How can a small protein grip a surface made mostly of strands and loops? Exposed backbone needs hydrogen-bond partners, nonpolar side chains need cover, and nearby charges need water or a suitable neighbor. The laminin G-like domain of Drosophila melanogaster laminin subunit alpha posed these problems together.

The target sequence: RGLFFNNQKAFVKIFDHFDVGTEMKISFDFRPRDPNGLLFSVHGKNSYAILELVDNTLYFTVKTDLKNIVSTNYKLPNNESFCDGKTRNVQAIKSKFVINIAVDFISSNPGVGNEGSVITRTNRPLFLGGHVAFQRAPGIKTKKSFKGCISKVEVNQRMINITPNMVVGDIWQGYC

The starting minibinder, 63 residues long: SRAAILNALQGPQSDQAIALILEIAKEKRREQGYSDDDISNSSGYVFTDADNDEFLRRFAALQ

Predicted structure:
Amino acid sequence: RGLFFNNQKAFVKIFDHFDVGTEMKISFDFRPRDPNGLLFSVHGKNSYAILELVDNTLYFTVKTDLKNIVSTNYKLPNNESFCDGKTRNVQAIKSKFVINIAVDFISSNPGVGNEGSVITRTNRPLFLGGHVAFQRAPGIKTKKSFKGCISKVEVNQRMINITPNMVVGDIWQGYC
Amino acid sequence: SRAAILNALQGPQSDQAIALILEIAKEKRREQGYSDDDISNSSGYVFTDADNDEFLRRFAALQ
């Protein structure tokens, strides 16, 4: 069952406290209507993990502390647009200090941190499709909420049942 | 080739794959003129397509 996002002030709060840790995999299907938009973010004091669309490119960035930051990106082949009406699967994956994005099970080039990036401690909410306060969320480049459909959200191989109490603002359930 | 890297990271030899990925990233940073201390204190490295191919060759040789 899909969620339709089309409001800058809307977002989903999946967890009140989420720790990225050593291993993390966040997966969902999406059909964007804007080449710019925040897909998910989670923060700690000097840390974060962020997946976002910026000008039709996916960026996944993990900051473990003041020094240790790693990023990778995914571009569709042949200058295709994510906004072409096709639903695609997206995965953001951390395996110790190595990070990847996969789109329809085709991986990005890996982003490679160092040994200081093995464990990323975060403790703030996991936000999907938007954020409660973009201006106070370090590392988010786009500053725009996602527009389009998101469905089949999995966090660390657990399917997430998104209920109304997790939703802030106008997000529609329906045909995507 | 890209699917093969993710498969290696998710397979039974994932620790060997991760170690080799780190080794290649450090070698490429040294080629760019970084010292070992600078590498430890710098941002991460993003593989190129050539780096992916090098990983696959070296990982296959370890099997």
């Amino acid at each position: 069952r899909g969620l339709f996002f089309n409001n800058q002030k809307a977002f989903v709060k999946i967890f009140d406290h989420f720790d990225v840790g050593t291993e993390m995999k966040i997966s969902f299907d999406f059909r964007p209507r804007d080449p710019n938009g925040l897909l998910f973010s989670v923060h700690g004091k000097n840390s974060y993990a962020i997946l976002e669309l910026v000008d039709n490119t996916l960026y996944f960035t993990v900051k473990t502390d003041l020094k240790n930051i790693v990023s990778t990106n995914y571009k569709l082949p042949n200058n295709e647009s994510f906004c072409d009406g096709k639903t695609r699967n997206v995965q953001a994956i951390k395996s110790k200090f190595v990070i990847n994005i996969a789109v329809d099970f085709i991986s990005s080039n890996p982003g490679v941190g160092n040994e200081g990036s093995v464990i990323t401690r975060t403790n703030r909410p996991l936000f999907l499709g938007g954020h409660v306060a973009f201006q106070r969320a370090p590392g988010i480049k786009t500053k725009k909420s996602f527009k389009g459909c998101i469905s089949k959200v999995e966090v660390n191989q657990r399917m997430i049942n998104i209920t109304p109490n997790m939703v802030v603002g106008d997000i529609w359930q329906g045909y995507c | 080739s890209r699917a093969a890297i993710l498969n290696a990271l998710q397979g039974p030899q994932s620790d060997q794959a991760i170690a080799l990925i780190l080794e290649i990233a450090k070698e490429k940073r040294r080629e760019q003129g970084y010292s070992d201390d600078d590498i430890s204190n710098s941002s991460g490295y993003v593989f190129t397509d050539a780096d992916n191919d090098e990983f696959l060759r070296r990982f296959a040789a370890l099997q």

At the start, the binder's helix 1 lay against target I93 and S107, while helix 2 covered target F97, V98 and V112 and formed salt bridges with target K96 and E115. Helix 3 and the following loop ran along the target's backbone, and helix 4 reached target N109.

All structures and binding effects here were computed rather than measured, and may be mistaken.

## Positions 2 and 15

Under R2->M and D15->E, the predicted interface became neither stronger nor weaker. Methionine exchanged arginine's hydrogen bond to target N109 for packing along target S107, S108 and N109, and glutamate preserved the salt bridge to target K96. The start remained the running best.

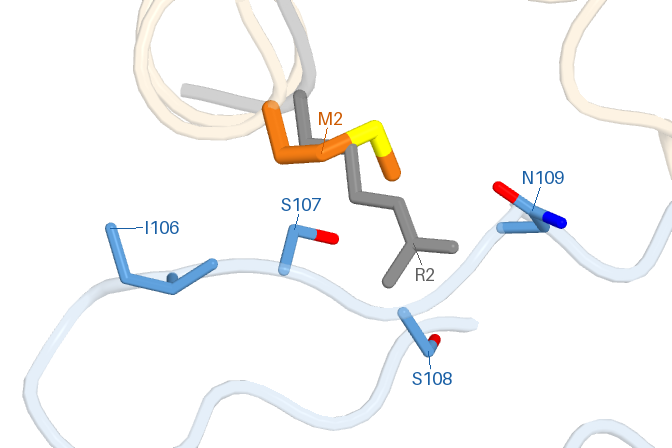
R2->M beside target I106, S107, S108 and N109, with the old side chain gray, the new one orange and target residues blue. In every panel, a dashed line is a polar contact in that particular model; the text counts only contacts that most of the models share.

## Position 42

The next variant, S42->N, was predicted to bind about as tightly as the running best. This loop serine had only grazed target K67 and N114, and asparagine merely grazed K67. The change was not kept.

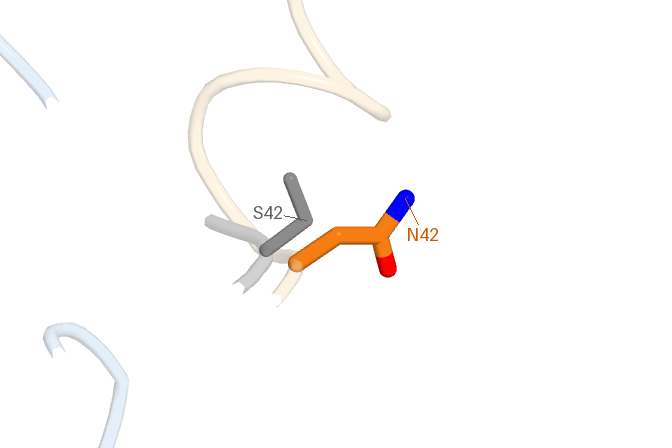
S42->N, with no target residue near enough to draw.

## Positions 2 and 48

The binder was changed by R2->S and T48->N, and predicted binding was impaired. Serine hydrogen-bonded to the backbone of target S107 instead of to N109, while position 48 stayed marginal. Binder L6 also lost its packing against target I93 and S107. Neither change could be blamed alone.

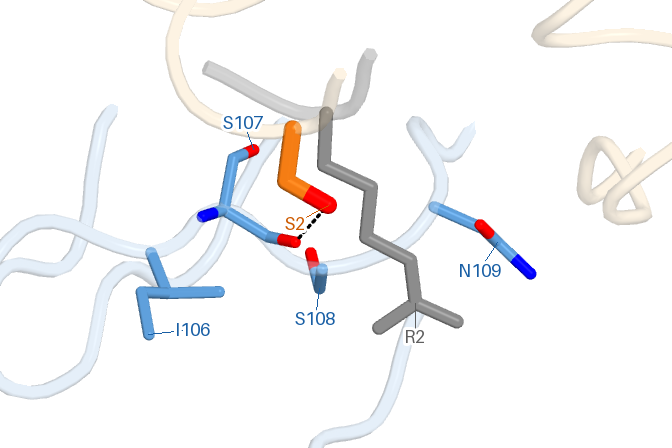
R2->S beside target I106, S107, S108 and N109.

## Position 41

Carrying N41->P, the binder was expected to bind like the running best. Proline in helix 3 could not keep asparagine's hydrogen bond to target K67, and the backbone bond from binder G44 to target I69 also disappeared. Those bonds seemed dispensable, but the change brought no gain and was dropped.

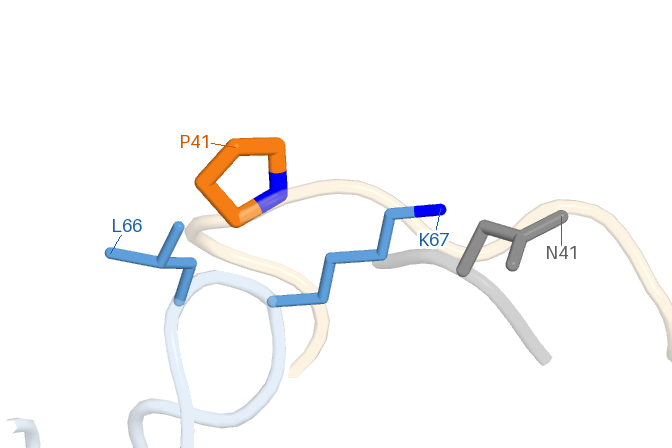
N41->P near target L66 and K67, with the old binder laid onto the new pose.

## Positions 2 and 47

Following R2->L and F47->M, computed affinity turned out lower. Leucine lost the hydrogen bond to target N109. In the loop, methionine retained phenylalanine's backbone bonds and its packing against target P110 and V112, but binder I21 left target V98 and binder D49 released target N109. The cost may have been spread across the interface.

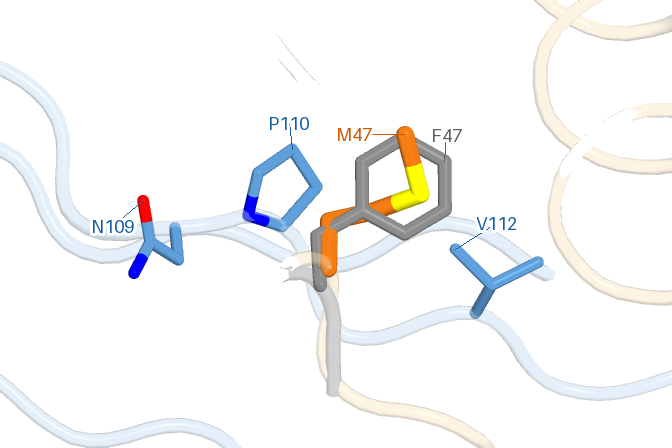
F47->M beside target N109, P110 and V112.

## Position 47

Under F47->I alone, the modelled interface became weaker. Isoleucine kept the same target partners, yet binder I21 again lost target V98, which binder I18 picked up, and binder L22 lost target E115. A flat aromatic ring perhaps seated the loop and helix 2 better than a branched side chain could.

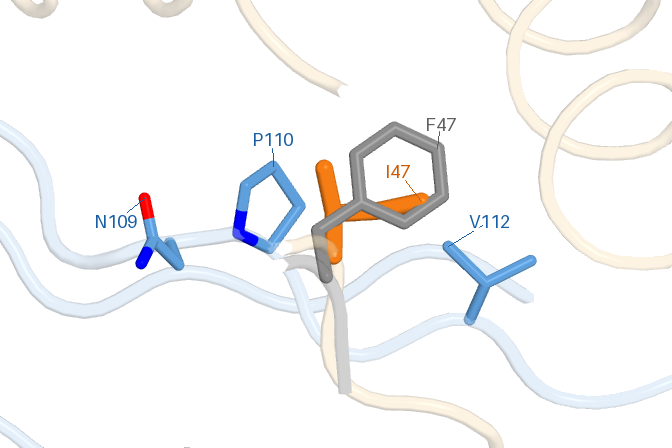
F47->I beside target N109, P110 and V112.

## Positions 15 and 22

With D15->Q and L22->K, both in helix 2, the result was a looser predicted binder than the running best. Neutral glutamine gave up the salt bridge to target K96. Lysine still lay against target F97 and formed a salt bridge with target E115, but that new charge pair evidently did not ensure a better interface.

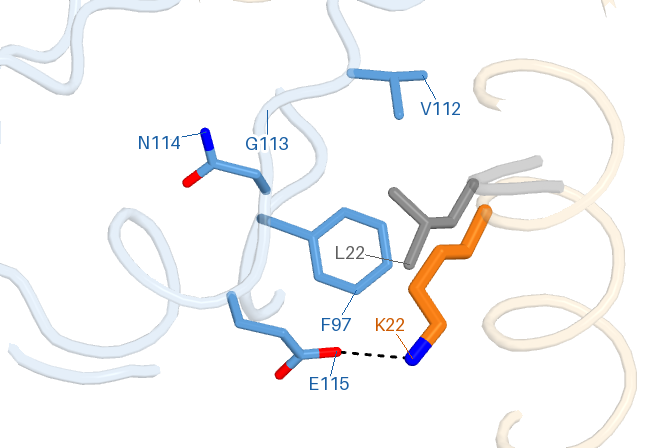
L22->K beside target F97, V112 and E115.

## Positions 26 and 49

The changes K26->E and D49->H were followed by impaired binding in the prediction. Glutamate put a negative charge beside target E115, where lysine had made a salt bridge, and histidine lost aspartate's hydrogen bond to target N109. Either could have outweighed the new packing made by binder L6 and L9.

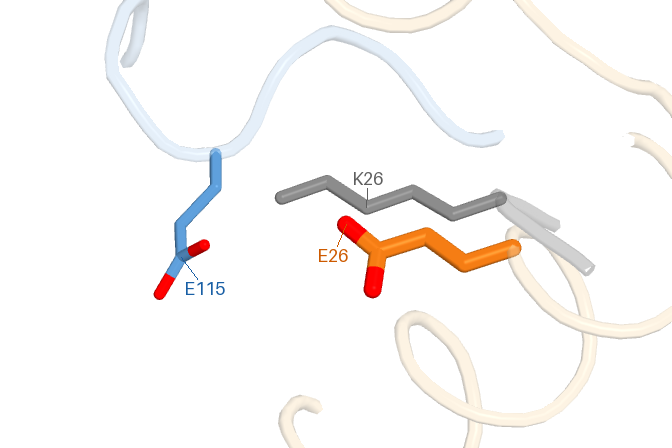
K26->E beside target E115.

## Position 40

Carrying S40->G, the binder was predicted to bind much as before. This helix 3 residue hydrogen-bonded to target N114 through its backbone, which glycine could also do, so the side chain probably contributed little. The start was still the running best.

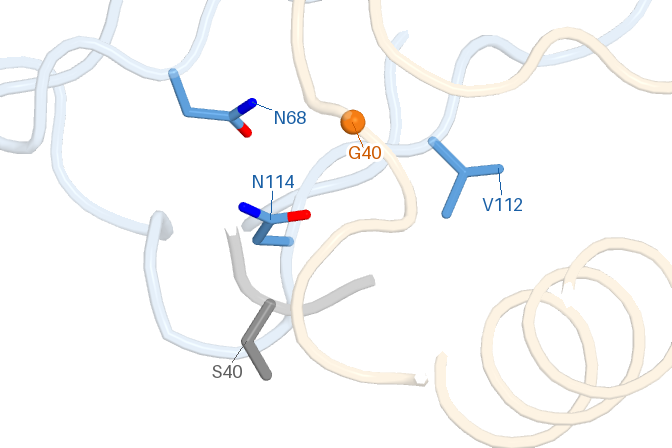
S40->G near target N68, V112 and N114, with the old binder laid onto the new pose.

## Positions 21 and 52

Following I21->Y and N52->H, predicted affinity turned out far lower. Isoleucine had nestled against target V98 and V112, and asparagine had hydrogen-bonded to target N109. The variant could not be placed reliably on the target, so crowding by the larger rings was only a guess.

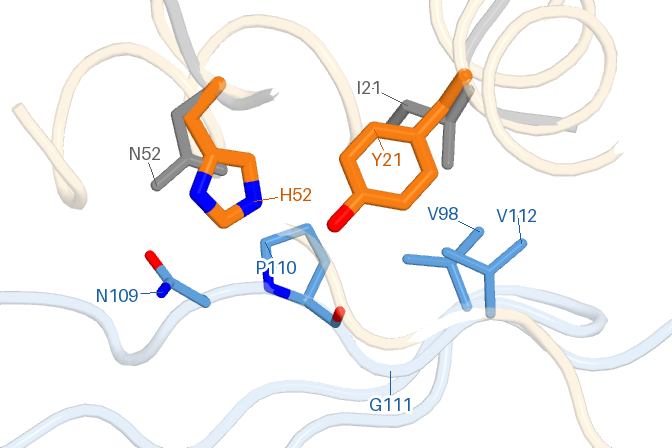
I21->Y and N52->H laid onto the earlier pose, near target V98, N109 and V112.

## Positions 14 and 46

Under S14->K and V46->N, the predicted interface became stronger. In the loop, valine had only brushed the target, whereas asparagine hydrogen-bonded to the backbone of target S71. In helix 2, lysine brought a positive charge just within reach of target E23, where serine had had no steady partner. Either could have helped, and both were carried forward in the new running best.

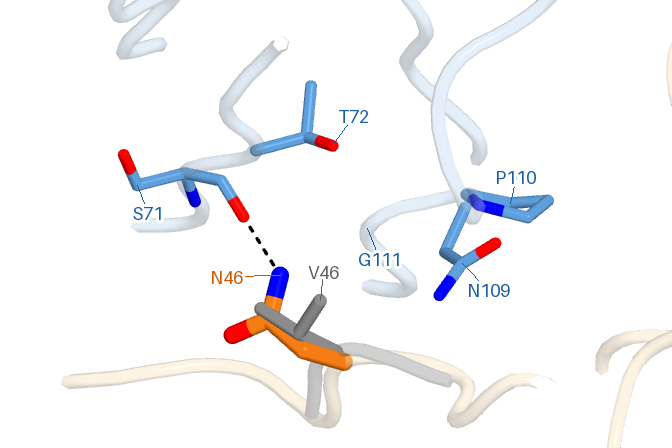
V46->N beside target S71, T72, N109, P110 and G111.

## Positions 15 and 40

Next came D15->Q with S40->E, giving a far looser predicted binder. In the running best, binder D15 only skimmed target K96, and binder S40 skimmed target K67, N68 and N114. Such light contacts did not explain so large a loss, and the variant had no dependable pose to inspect.

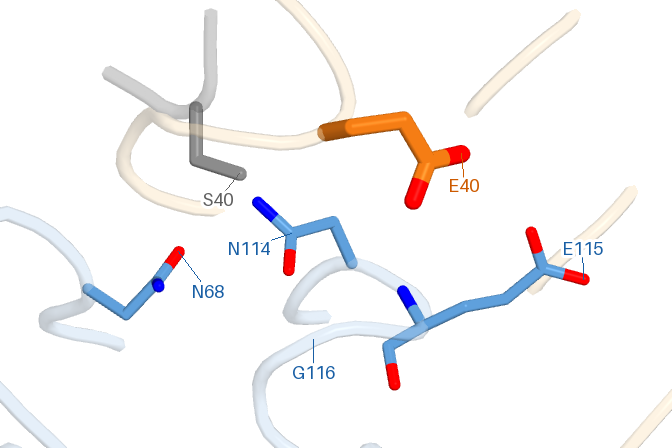
S40->E laid onto the earlier pose, near target N68, N114 and E115.

## Positions 42 and 44

The loop was changed by S42->D and G44->Y, with no net effect on computed binding. Backbone hydrogen bonds to target K67 and I69 disappeared, while tyrosine spread over target I69, V70 and S71. New packing may have offset the lost bonds. Neither change was kept.

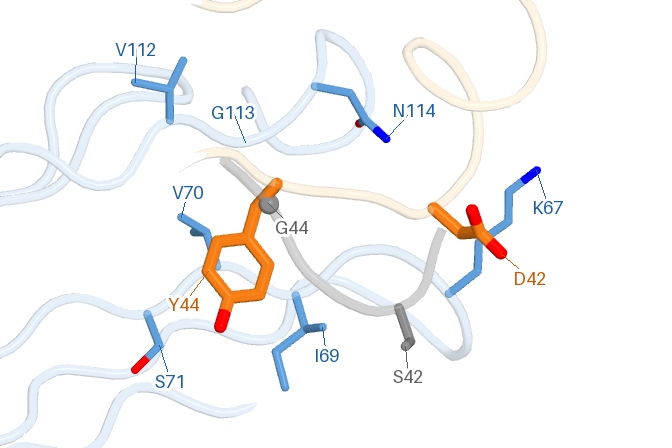
G44->Y and S42->D near target K67, I69, V70, S71 and N114.

## Positions 2 and 42

Carrying R2->H and S42->T, the binder was expected to bind worse than the running best. Histidine lost arginine's packing against target I106 and S107. Threonine still hydrogen-bonded to target K67 and I69, although its branching may have constrained the loop. The contacts did not single out a cause.

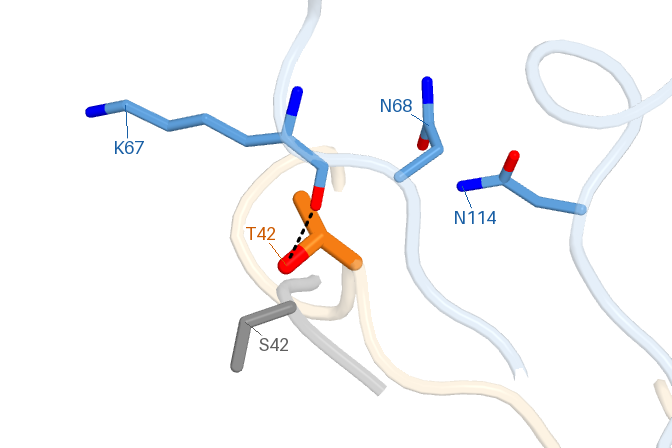
S42->T beside target K67, N68 and N114.

## Positions 3 and 47

Following A3->F and F47->K, modelled affinity turned out far lower, and no trustworthy pose emerged. Alanine had hardly reached target F105 and I106, whereas the original phenylalanine had covered target P110 and V112. Putting a charge on that nonpolar patch was the likelier problem, given the earlier variants at position 47.

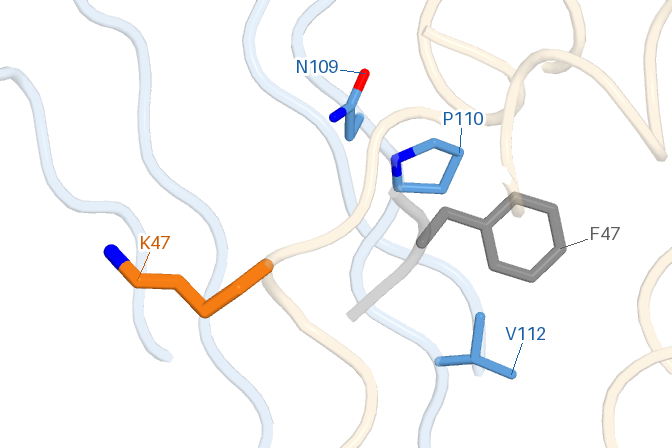
F47->K laid onto the earlier pose, near target N109, P110 and V112.

## Positions 3 and 43

Under A3->W and S43->N, the predicted interface stayed about as strong. Tryptophan gained packing against target I106, but binder R2 lost its hold on target I106 and S107, perhaps an even trade. Position 43 stayed at the fringe of target K67 and I69. The running best stood.

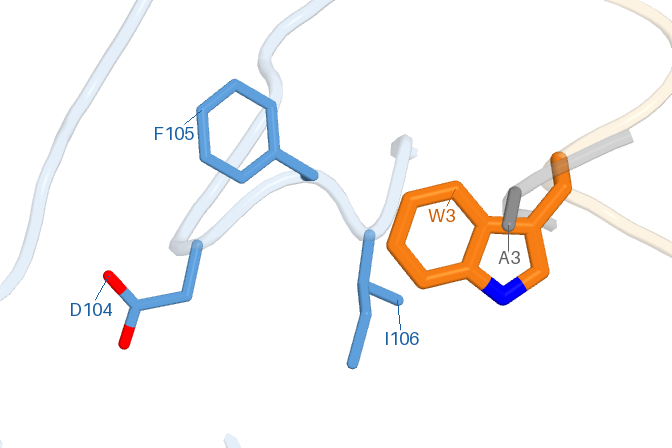
A3->W beside target D104, F105 and I106.

## Position 18

The variant I18->L was a tighter predicted binder than the running best, and replaced it. Isoleucine had rested on target S95 and F97, while leucine reached target K96, F97 and V98. Binder L6 and L9 also gained packing against target N100 and S95, respectively. Moving the side chain's branch outward by one carbon plausibly improved the fit of helix 2.

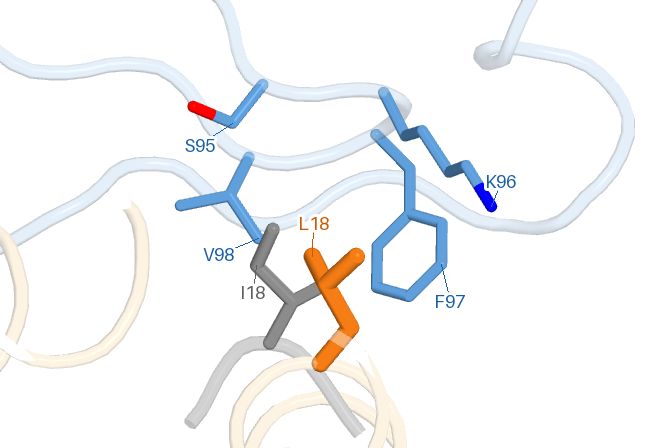
I18->L beside target S95, K96, F97 and V98.

## Positions 2 and 42 again

The binder was changed by R2->A and S42->G, and predicted binding was enhanced. Both positions made only glancing contacts, before and after. Helix 1, however, changed partners: binder A3 gained target N100 and P110, and binder L6 moved from target I93 and N100 to V98. Smaller residues may have allowed this settling, though their separate roles were unresolved. Both were carried forward.

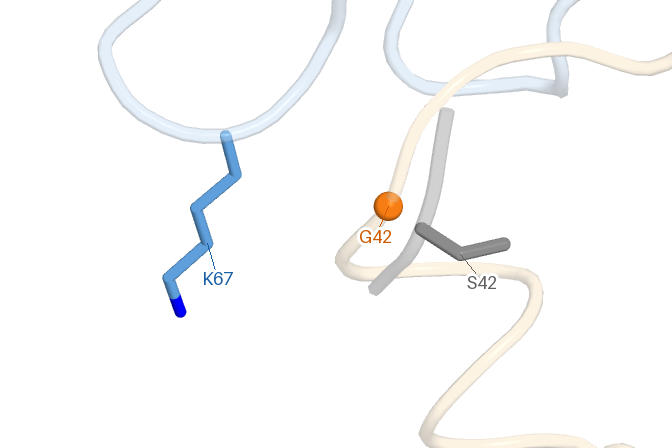
S42->G beside target K67.

## Positions 26 and 52

Carrying K26->G and N52->D, the binder was predicted to bind like the running best. Aspartate kept the hydrogen bond to target N109, though binder F47 lost its own. Glycine gave up the salt bridge to target E115, suggesting that the earlier K26->E variant suffered more from repulsion or its companion change than from the missing bridge. Neither change was kept.

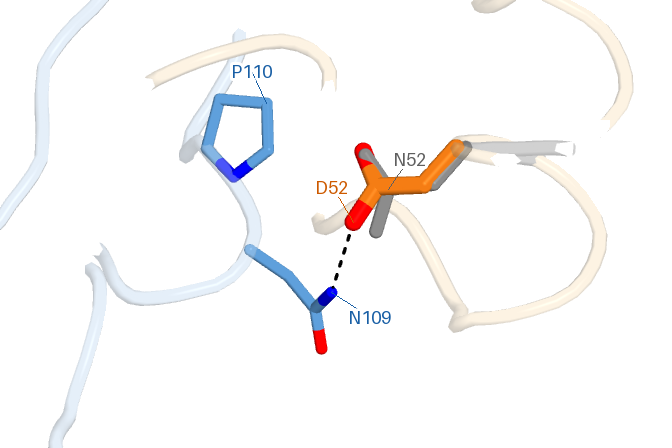
N52->D beside target N109 and P110.

## What the predictions favored

The overall best carried R2->A, S14->K, I18->L, S42->G and V46->N. It ranked far above the start in predicted binding, with a confidently modelled interface.

Its sequence: SAAAILNALQGPQKDQALALILEIAKEKRREQGYSDDDISNGSGYNFTDADNDEFLRRFAALQ

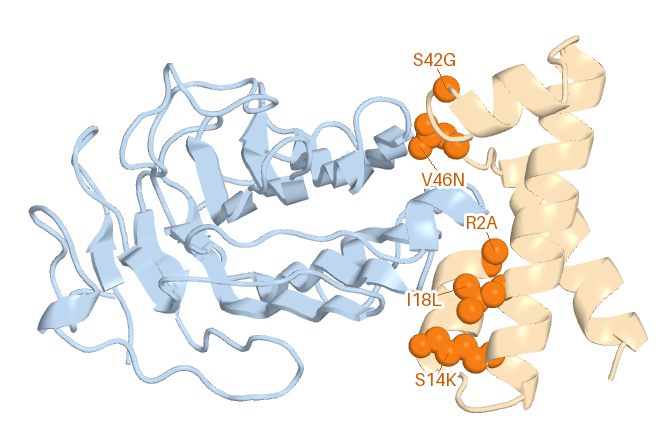
The final complex, with the target pale blue, the binder pale orange and side chains differing from the start as orange spheres.

The predictions favored a nonpolar center, with binder L6, L18, I21, L22 and A25 covering target F97, V98 and V112, and binder F47 on target P110 and V112. The clearest preferences, each tested alone, were for leucine at 18 and phenylalanine at 47 over isoleucine.

Around that center, they favored polar partners: binder N46 for the backbone of target S71, and binder D49 and N52 for target N109. Binder K14 and D15 ended up paired with the opposite charges of target E23 and K96. Small residues suited binder positions 2 and 42, at least together.

They disfavored replacing the binder's F47 ring with the nonaromatic side chains tried. On the less certain evidence of paired changes, the binder should also avoid glutamine at 15, a negative charge at 26 facing target E115, and larger rings at 21 and 52 together.